# Nanobody mutations at a bacterioferritin-associated ferredoxin

A tryptophan in a loop rich in glycine and cysteine marked the binding site on the target, a bacterioferritin-associated ferredoxin from Planctomycetota. Helical residues, many of them polar, made up most of the remaining site. Every structure and effect described here was computed, and none came from a binding measurement.

Target sequence: MDDDQPVCLCFRVSKRKVIQFIKMRRPQAVSQLAECFGAGTGCGWCRPYLQRLYEANQPESVDLPDLQQYSQQREAYRKERDPSGEG

Starting nanobody: QVQLVESGGGLVQAGGSLRLSCAASRSIARLGYMGWYRQAPGKQRELVADIVGPSITYYADSVKGRFTIARDNAKNTAYLQMNSLKPEDTAVYYCNAIRFGGNWASLWGQGTQVTVSS

This is the structural model for those sequences.
Amino acid sequence: MDDDQPVCLCFRVSKRKVIQFIKMRRPQAVSQLAECFGAGTGCGWCRPYLQRLYEANQPESVDLPDLQQYSQQREAYRKERDPSGEG
Amino acid sequence: QVQLVESGGGLVQAGGSLRLSCAASRSIARLGYMGWYRQAPGKQRELVADIVGPSITYYADSVKGRFTIARDNAKNTAYLQMNSLKPEDTAVYYCNAIRFGGNWASLWGQGTQVTVSS
Repeated sequence: MDDDQPVCLCFRVSKRKVIQFIKMRRPQAVSQLAECFGAGTGCGWCRPYLQRLYEANQPESVDLPDLQQYSQQREAYRKERDPSGEG
Repeated sequence: QVQLVESGGGLVQAGGSLRLSCAASRSIARLGYMGWYRQAPGKQRELVADIVGPSITYYADSVKGRFTIARDNAKNTAYLQMNSLKPEDTAVYYCNAIRFGGNWASLWGQGTQVTVSS
């Protein structure tokens, strides 16, 4: 996933914006990434990938799926998640 | 209200195998994500392996080909099979789960010690 591509597809928050937020704000919990343009507060799909960025020593080096693969996996997840939207 | 309990850690000789288990108090299908992190003394916690949904897996380069993650929704349990263990794998291993629905919750177990002797 390129830095300009959205890690949070619900609100289209880019990988770069999340990394910049982590470095500049030093959030003390991963859920505080919600302050980065609402990241992670939609369907929840991106929460594990936001956590990978949050937990990494070098977030720029984190291996995230390619955007096409990421979008396909998200759609498959949303179809399997029956109507509640609960994770 | 989801509680995570790890088991399966211990002392093992290099080249040996261990299987870690992480039992959740509620259906793990609702969690959307389960993973294993580890922390060696003096180091930051690092992602080892995880599973998103039923089948989307990831492995850190240092464990690829040696470790396998799986989940069993009927038993509310995630497993980490660790083969060909090396002294570098010595760490406290933490189970992690993330709830996708509702409030954002990232849940952690208390950790299980894995020690690999040479």

Residues were numbered sequentially along each chain, not by an antibody scheme. All mutations were in the nanobody, whose three binding loops are CDR1, CDR2 and CDR3. Each mutant was made from, and compared with, the working design, the best one up to that point.

## Tyr58 to Phe, Asn96 to Gly

These CDR2 and CDR3 mutations were predicted to weaken binding greatly, and no reliable complex emerged. Tyr58 had rested against target Arg52, and Asn96 had hydrogen-bonded to target Gln51. Glycine has no side chain to make that bond, a plausible cause that was not tested alone.

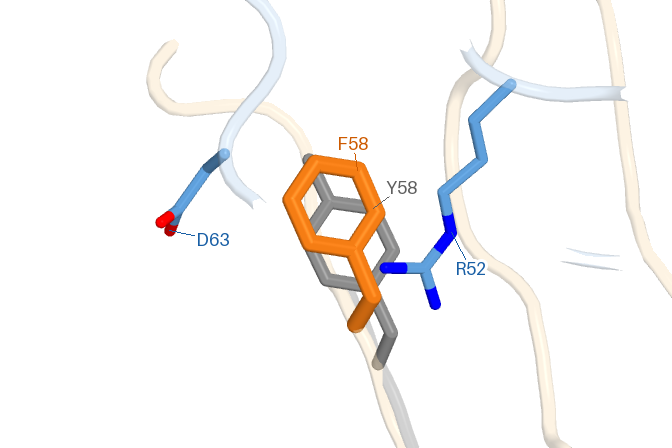
Tyr58 to Phe near target Arg52 and Asp63, with the old side chain gray, the new one orange and target residues blue. Each close-up shows one of several predicted models, with close polar atoms joined by dashes; the text counts only contacts that most of the models share.

## Leu31 to Glu, Asp50 to Glu, Arg99 to Phe

The calculation strongly disfavored this mutant, altered in all three loops, and could not place it confidently. Leu31 had lacked a stable contact, while the Arg99 backbone had bonded to target Arg47. Asp50 had formed a salt bridge with target Arg52, which the longer glutamate may have fitted poorly despite its matching charge.

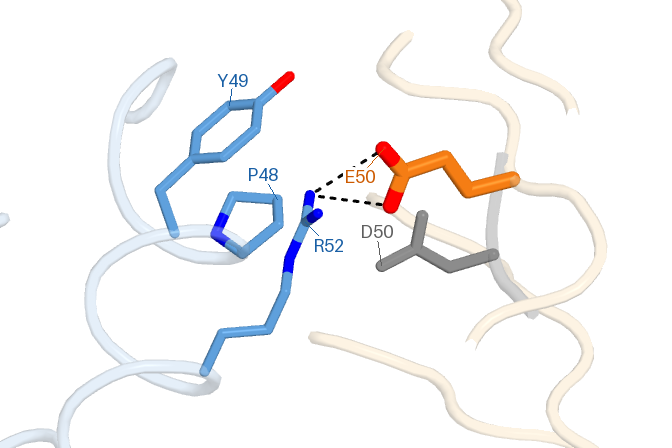
Asp50 to Glu near target Pro48, Tyr49 and Arg52.

## Ala29 to Pro, Phe100 to Leu

These CDR1 and CDR3 mutations were predicted to strengthen binding. Leu100 gave up phenylalanine's contact with target Trp45 but kept those with target Gly44, Pro48 and Tyr77, along with the backbone bond to Arg47. Position 29 made no consistent contact before or after. Proline may have stiffened CDR1, though neither mutation was isolated. This mutant became the working design.

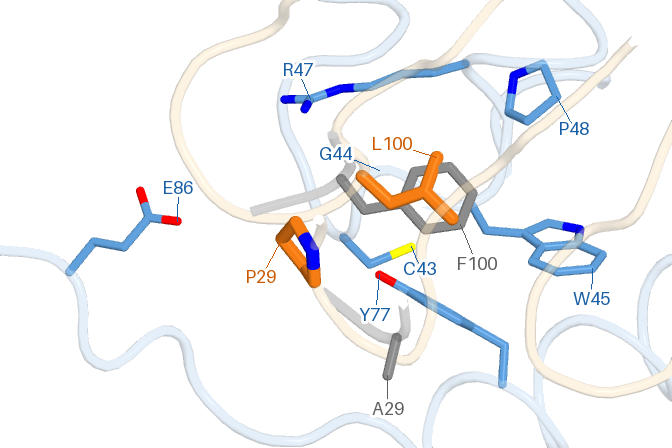
Phe100 to Leu and Ala29 to Pro, with target Gly44, Trp45, Arg47, Pro48 and Tyr77.

## Tyr33 to Phe, Val52 to Ile, Leu100 to Phe

With one mutation in each loop, binding was predicted to diminish sharply. Phe33 still met target Pro48, and Ile52 added target Pro48 and Tyr49 to valine's contact with Trp45. Phe100, however, touched only target Gly44 and Arg47, and binder residues 99, 100 and 102 lost their backbone bonds to that arginine. The added bulk may have displaced CDR3.

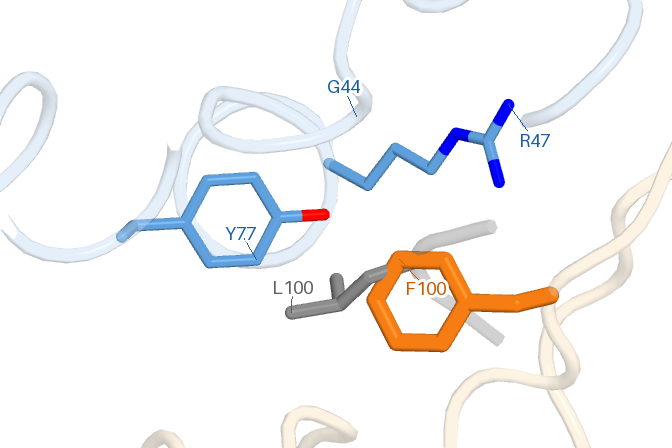
Leu100 to Phe near target Gly44, Arg47 and Tyr77, with the old binder overlaid on the new pose.

## Leu31 to Ile, Gly101 to Ser, Ser106 to Ala

The calculation disfavored this combination of CDR1 and CDR3 mutations. In the working design, Leu31 lay against target Tyr77 and Glu80, whereas Ile31 held no lasting contact. Ser101, like glycine, only grazed the target. Ala106 lacked the hydroxyl that had bonded to target Gln51, and these losses apparently outweighed a new contact between binder Trp104 and target Ala39.

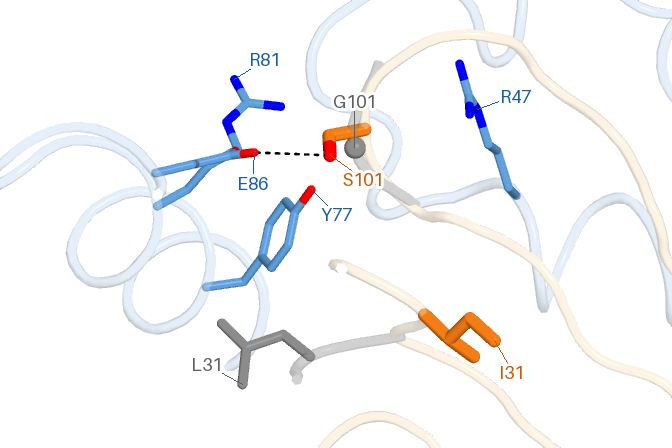
Leu31 to Ile and Gly101 to Ser near target Arg47, Tyr77 and Arg81, with the old binder overlaid on the new pose.

## Tyr58 to Trp, Ile98 to His

This CDR2 and CDR3 pair was predicted to weaken binding substantially. Trp58 stayed on target Arg52 and hydrogen-bonded to target Asp63. His98 bonded to target Gln51 but gave up isoleucine's packing on Arg47 and Pro48, while binder Asn96 lost its own bond to Gln51. Polar contacts seemed a poor exchange for nonpolar packing at position 98.

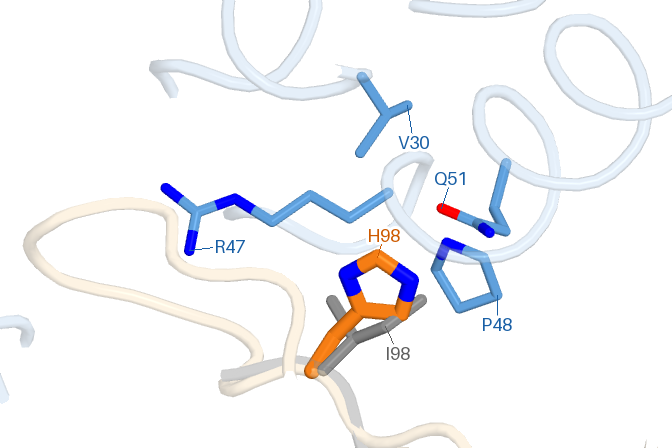
Ile98 to His near target Arg47, Pro48 and Gln51.

## Leu31 to Asp, Tyr33 to Phe

Together, these CDR1 mutations were predicted to diminish binding. Phe33 preserved the contact with target Pro48. Asp31 still reached target Tyr77 but no longer Glu80, possibly because the two carboxylates repelled each other.

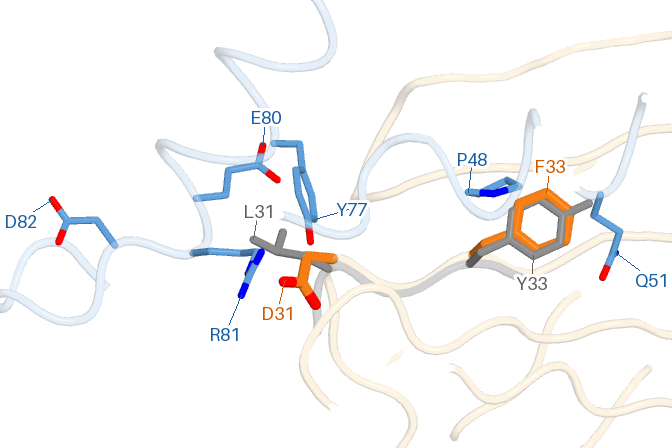
Leu31 to Asp and Tyr33 to Phe near target Pro48, Tyr77 and Glu80.

## Ile56 to Ser, Tyr58 to Trp, Arg99 to His

This mutant of CDR2 and CDR3 was disfavored by the calculation. Ile56 had covered target Trp45 and Gln73, but the small, polar serine merely brushed Gln73. Trp58 kept target Arg52 and lost Asp63, while His99 retained the backbone bond to target Arg47. New hydrogen bonds to target Gln51 and Tyr77 apparently did not offset the lost packing.

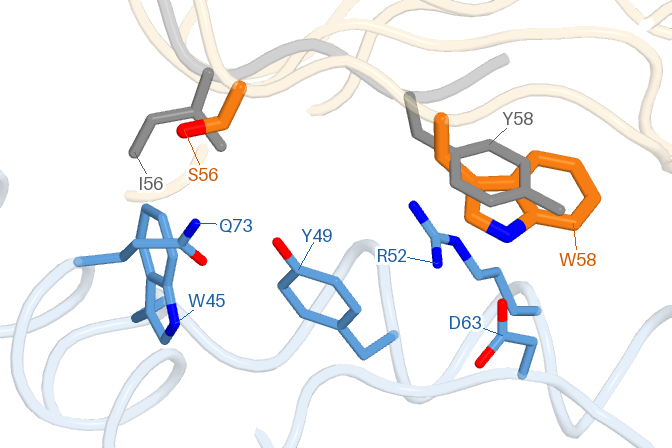
Ile56 to Ser and Tyr58 to Trp near target Trp45, Arg52, Asp63 and Gln73.

## Val52 to Leu, Leu100 to Tyr, Ser106 to His

These enlargements in CDR2 and CDR3 were predicted to weaken binding severely, leaving no dependable pose. Val52 had touched target Trp45, Leu100 had sat among target Gly44, Pro48 and Tyr77, and Ser106 had bonded to target Gln51. Crowding was a possible explanation.

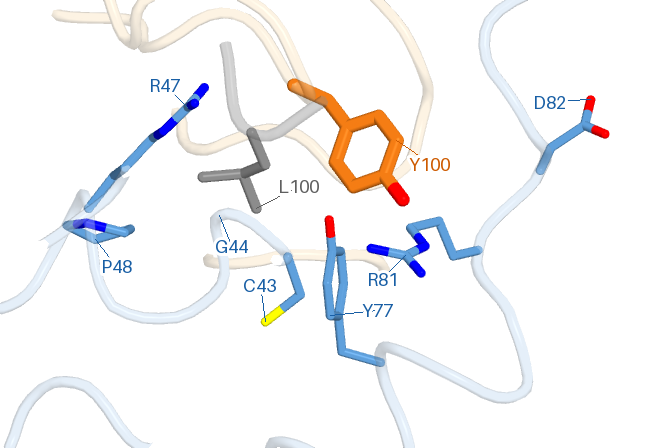
Leu100 to Tyr near target Gly44, Pro48 and Tyr77, with the mutant overlaid on the earlier pose.

## Leu31 to Phe, Arg99 to Phe, Leu100 to Glu

A large drop was the result when these CDR1 and CDR3 mutations were combined: the calculation strongly disfavored them. Phe31 lost leucine's contacts with target Tyr77 and Glu80, although Phe99 kept the backbone bond to target Arg47. Glu100 scarcely reached target Arg47 and Arg81, so opposite charges did not replace the lost packing. CDR2 gained contacts around target Tyr77, but binder Tyr58 left target Arg52.

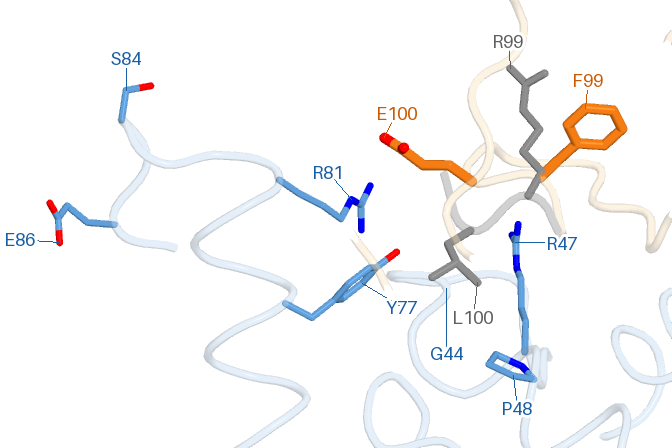
Leu100 to Glu and Arg99 to Phe near target Arg47, Tyr77 and Arg81.

## Pro29 to Ser, Leu100 to Gly

These CDR1 and CDR3 mutations were predicted to weaken binding. Ser29 made only a glancing contact with target Asp82. Gly100 traded leucine's packing and its bond to target Arg47 for a backbone bond to target Tyr77. Uncompensated loss of packing, or a looser CDR1, could have been responsible.

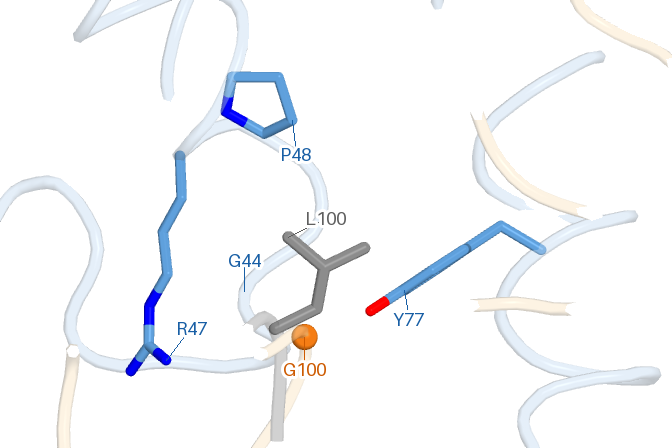
Leu100 to Gly near target Gly44, Arg47, Pro48 and Tyr77.

## Asp50 to Glu, Leu100 to Val, Gly102 to Lys

Binding was predicted to diminish greatly with these CDR2 and CDR3 mutations, and no pose could be trusted. The mutant again lengthened the salt-bridge partner of target Arg52 and shortened the side chain facing target Pro48. It also put a positive charge where Gly102 had bonded through its backbone to target Arg47, which may have caused repulsion.

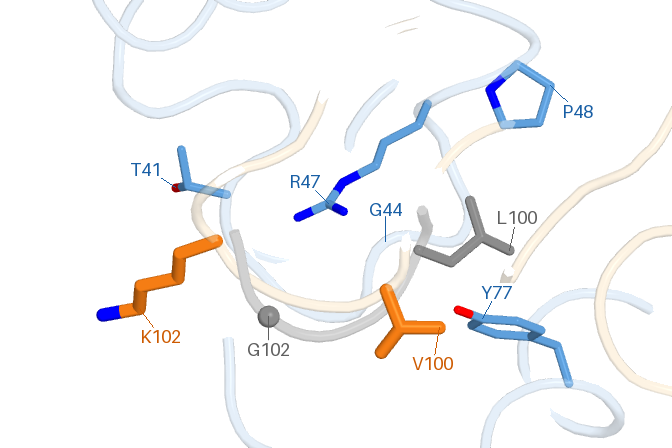
Leu100 to Val and Gly102 to Lys near target Gly44, Arg47 and Pro48.

## Asn96 to Leu, Arg99 to His, Trp104 to Glu

The calculation disfavored this triple CDR3 mutant. Leu96 leaned on target Gln51 without asparagine's hydrogen bond, while His99 kept the backbone bond to target Arg47. Trp104 had spanned target Val30, Ser31, Gly40, Arg47 and Leu50, but glutamate only skimmed Arg47. That patch appeared to need a broad nonpolar surface more than a countercharge.

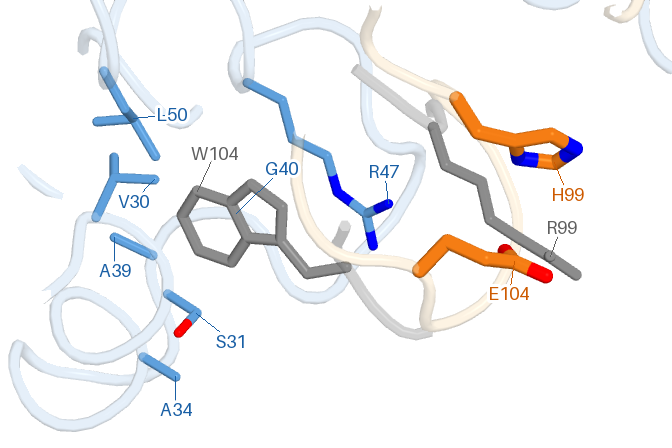
Trp104 to Glu and Arg99 to His near target Val30, Ser31, Gly40, Arg47 and Leu50.

## Leu31 to Pro, Ile98 to Leu, Leu100 to Gly

These CDR1 and CDR3 mutations were predicted to boost binding, and the pose shifted. Pro31 left target Glu80 and packed against Trp45, Pro48 and Tyr77, while Leu98 kept isoleucine's partners. Gly100 made little contact, and binder Arg99 and Gly102 lost their bonds to target Arg47. Binder Arg30 gained target Tyr77 and Glu80, and binder Tyr33 gained target Gln51.

Gly100 had earlier appeared in a disfavored mutant. Here Pro31 may have taken over the surface that Leu100 vacated, though no single mutation could be credited. All three were carried into the working design.

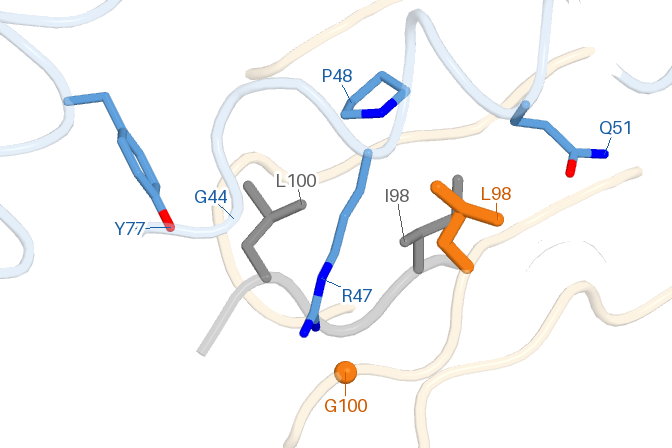
Ile98 to Leu and Leu100 to Gly near target Arg47, Pro48, Gln51 and Tyr77.

## Tyr58 to Arg, Asn96 to Asp, Trp104 to Gln

This CDR2 and CDR3 mutant was heavily disfavored by the calculation and had no credible placement. Arginine replaced a ring that had rested on the like-charged target Arg52, and aspartate altered a hydrogen-bond partner of target Gln51. Glutamine removed the large ring over target Val30 and Leu50. Any of these could have contributed.

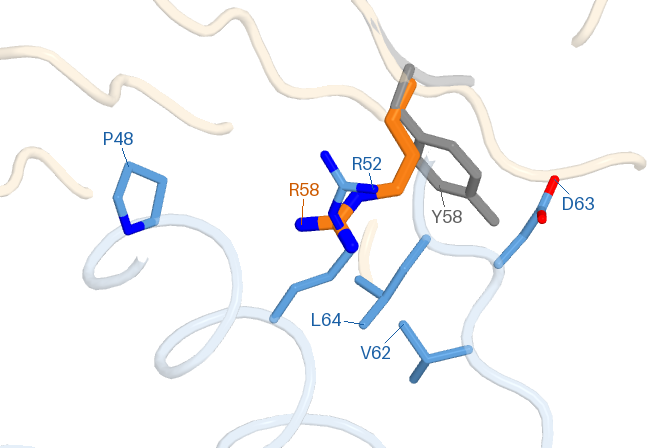
Tyr58 to Arg near target Arg52 and Asp63, with the mutant overlaid on the earlier pose.

## Asp50 to Tyr, Ile56 to Thr, Gly101 to Ile

These CDR2 and CDR3 mutations were predicted to weaken binding markedly, with no reliable complex. Tyrosine could not form the salt bridge to target Arg52, and threonine offered less nonpolar surface to target Trp45. Isoleucine may also have strained the backbone where Gly101 had bonded to target Arg47.

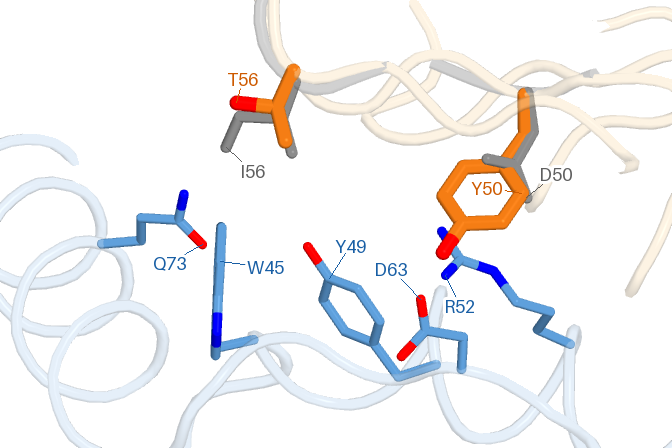
Ile56 to Thr and Asp50 to Tyr near target Trp45, Arg52 and Gln73, with the mutant overlaid on the earlier pose.

## Trp104 to Glu, Ser106 to Asp

Two acids in CDR3 were predicted to diminish binding steeply, and the pose became uncertain. They replaced the tryptophan covering target Val30, Ser31, Arg47 and Leu50 and the serine bonded to target Gln51. Burying charge in place of that packing was probably costly.

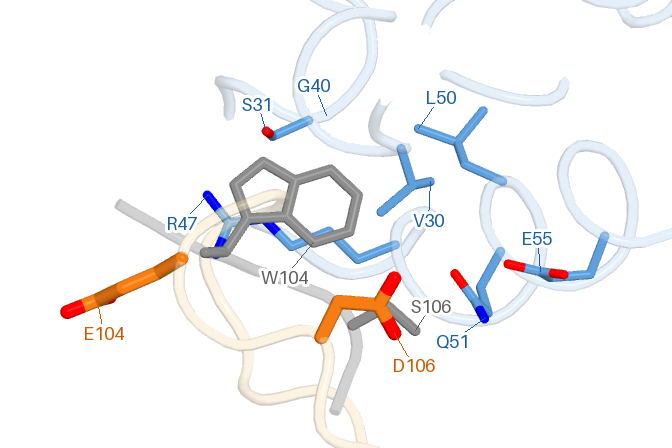
Trp104 to Glu and Ser106 to Asp near target Val30, Arg47, Leu50 and Gln51, with the mutant overlaid on the earlier pose.

## Tyr33 to Arg, Leu98 to Met, Gly100 to Lys

The calculation strongly disfavored these CDR1 and CDR3 mutations and found no convincing pose. Tyr33 and Leu98 had both pressed against target Pro48 and Gln51, while Gly100 had lain near target Arg47. Two added positive charges may have been repelled by that arginine.

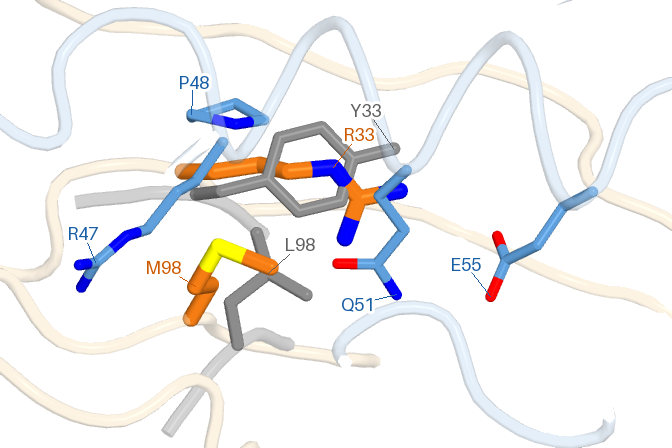
Leu98 to Met and Tyr33 to Arg near target Arg47, Pro48 and Gln51.

## The resulting design

The best design carried Ala29 to Pro, Leu31 to Pro, Ile98 to Leu and Phe100 to Gly. It was predicted to bind far more strongly than the starting nanobody, although its modelled interface was only moderately confident.

Final nanobody: QVQLVESGGGLVQAGGSLRLSCAASRSIPRPGYMGWYRQAPGKQRELVADIVGPSITYYADSVKGRFTIARDNAKNTAYLQMNSLKPEDTAVYYCNALRGGGNWASLWGQGTQVTVSS

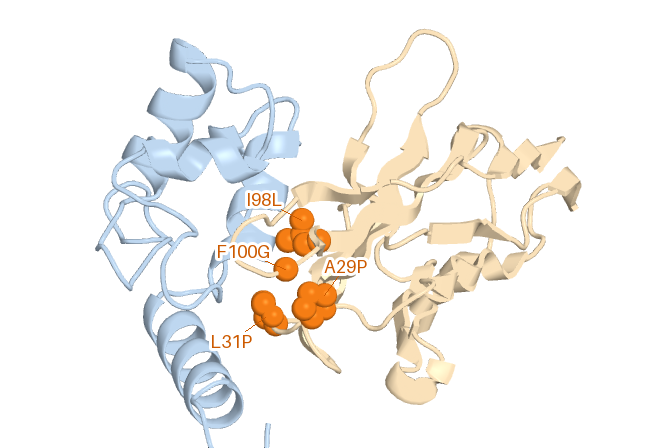
The whole final complex, with the target pale blue, the binder pale orange and side chains that differ from the start as orange spheres.

## What the predictions favored

Because mutations always came in groups, preferences at single positions remained inferences. The predictions favored compact nonpolar side chains around target Trp45, Pro48 and Tyr77, supplied by binder Pro31, Val52, Ile56 and Leu98, with Tyr33 alongside. They also favored a large aromatic, binder Trp104, over target Val30, Ser31 and Leu50.

Target Arg52 was best matched by a short acid, binder Asp50, with Tyr58 and Leu47 packed against it. Target Gln51 took hydrogen bonds from the small, neutral binder Asn96 and Ser106, and target Arg47 bonded to the backbone of binder Gly101. Salt bridges joined binder Arg30 to target Glu80 and binder framework Arg45 to target Glu55.

The predictions argued against replacing nonpolar packing with polar or charged groups, adding positive charge near target Arg47 or Arg52, and enlarging binder residues 50 or 52. Glycine at binder position 100 was favored only in company with Pro31 and Leu98, which suggested that keeping target Pro48 and Tyr77 covered mattered more than which loop covered them.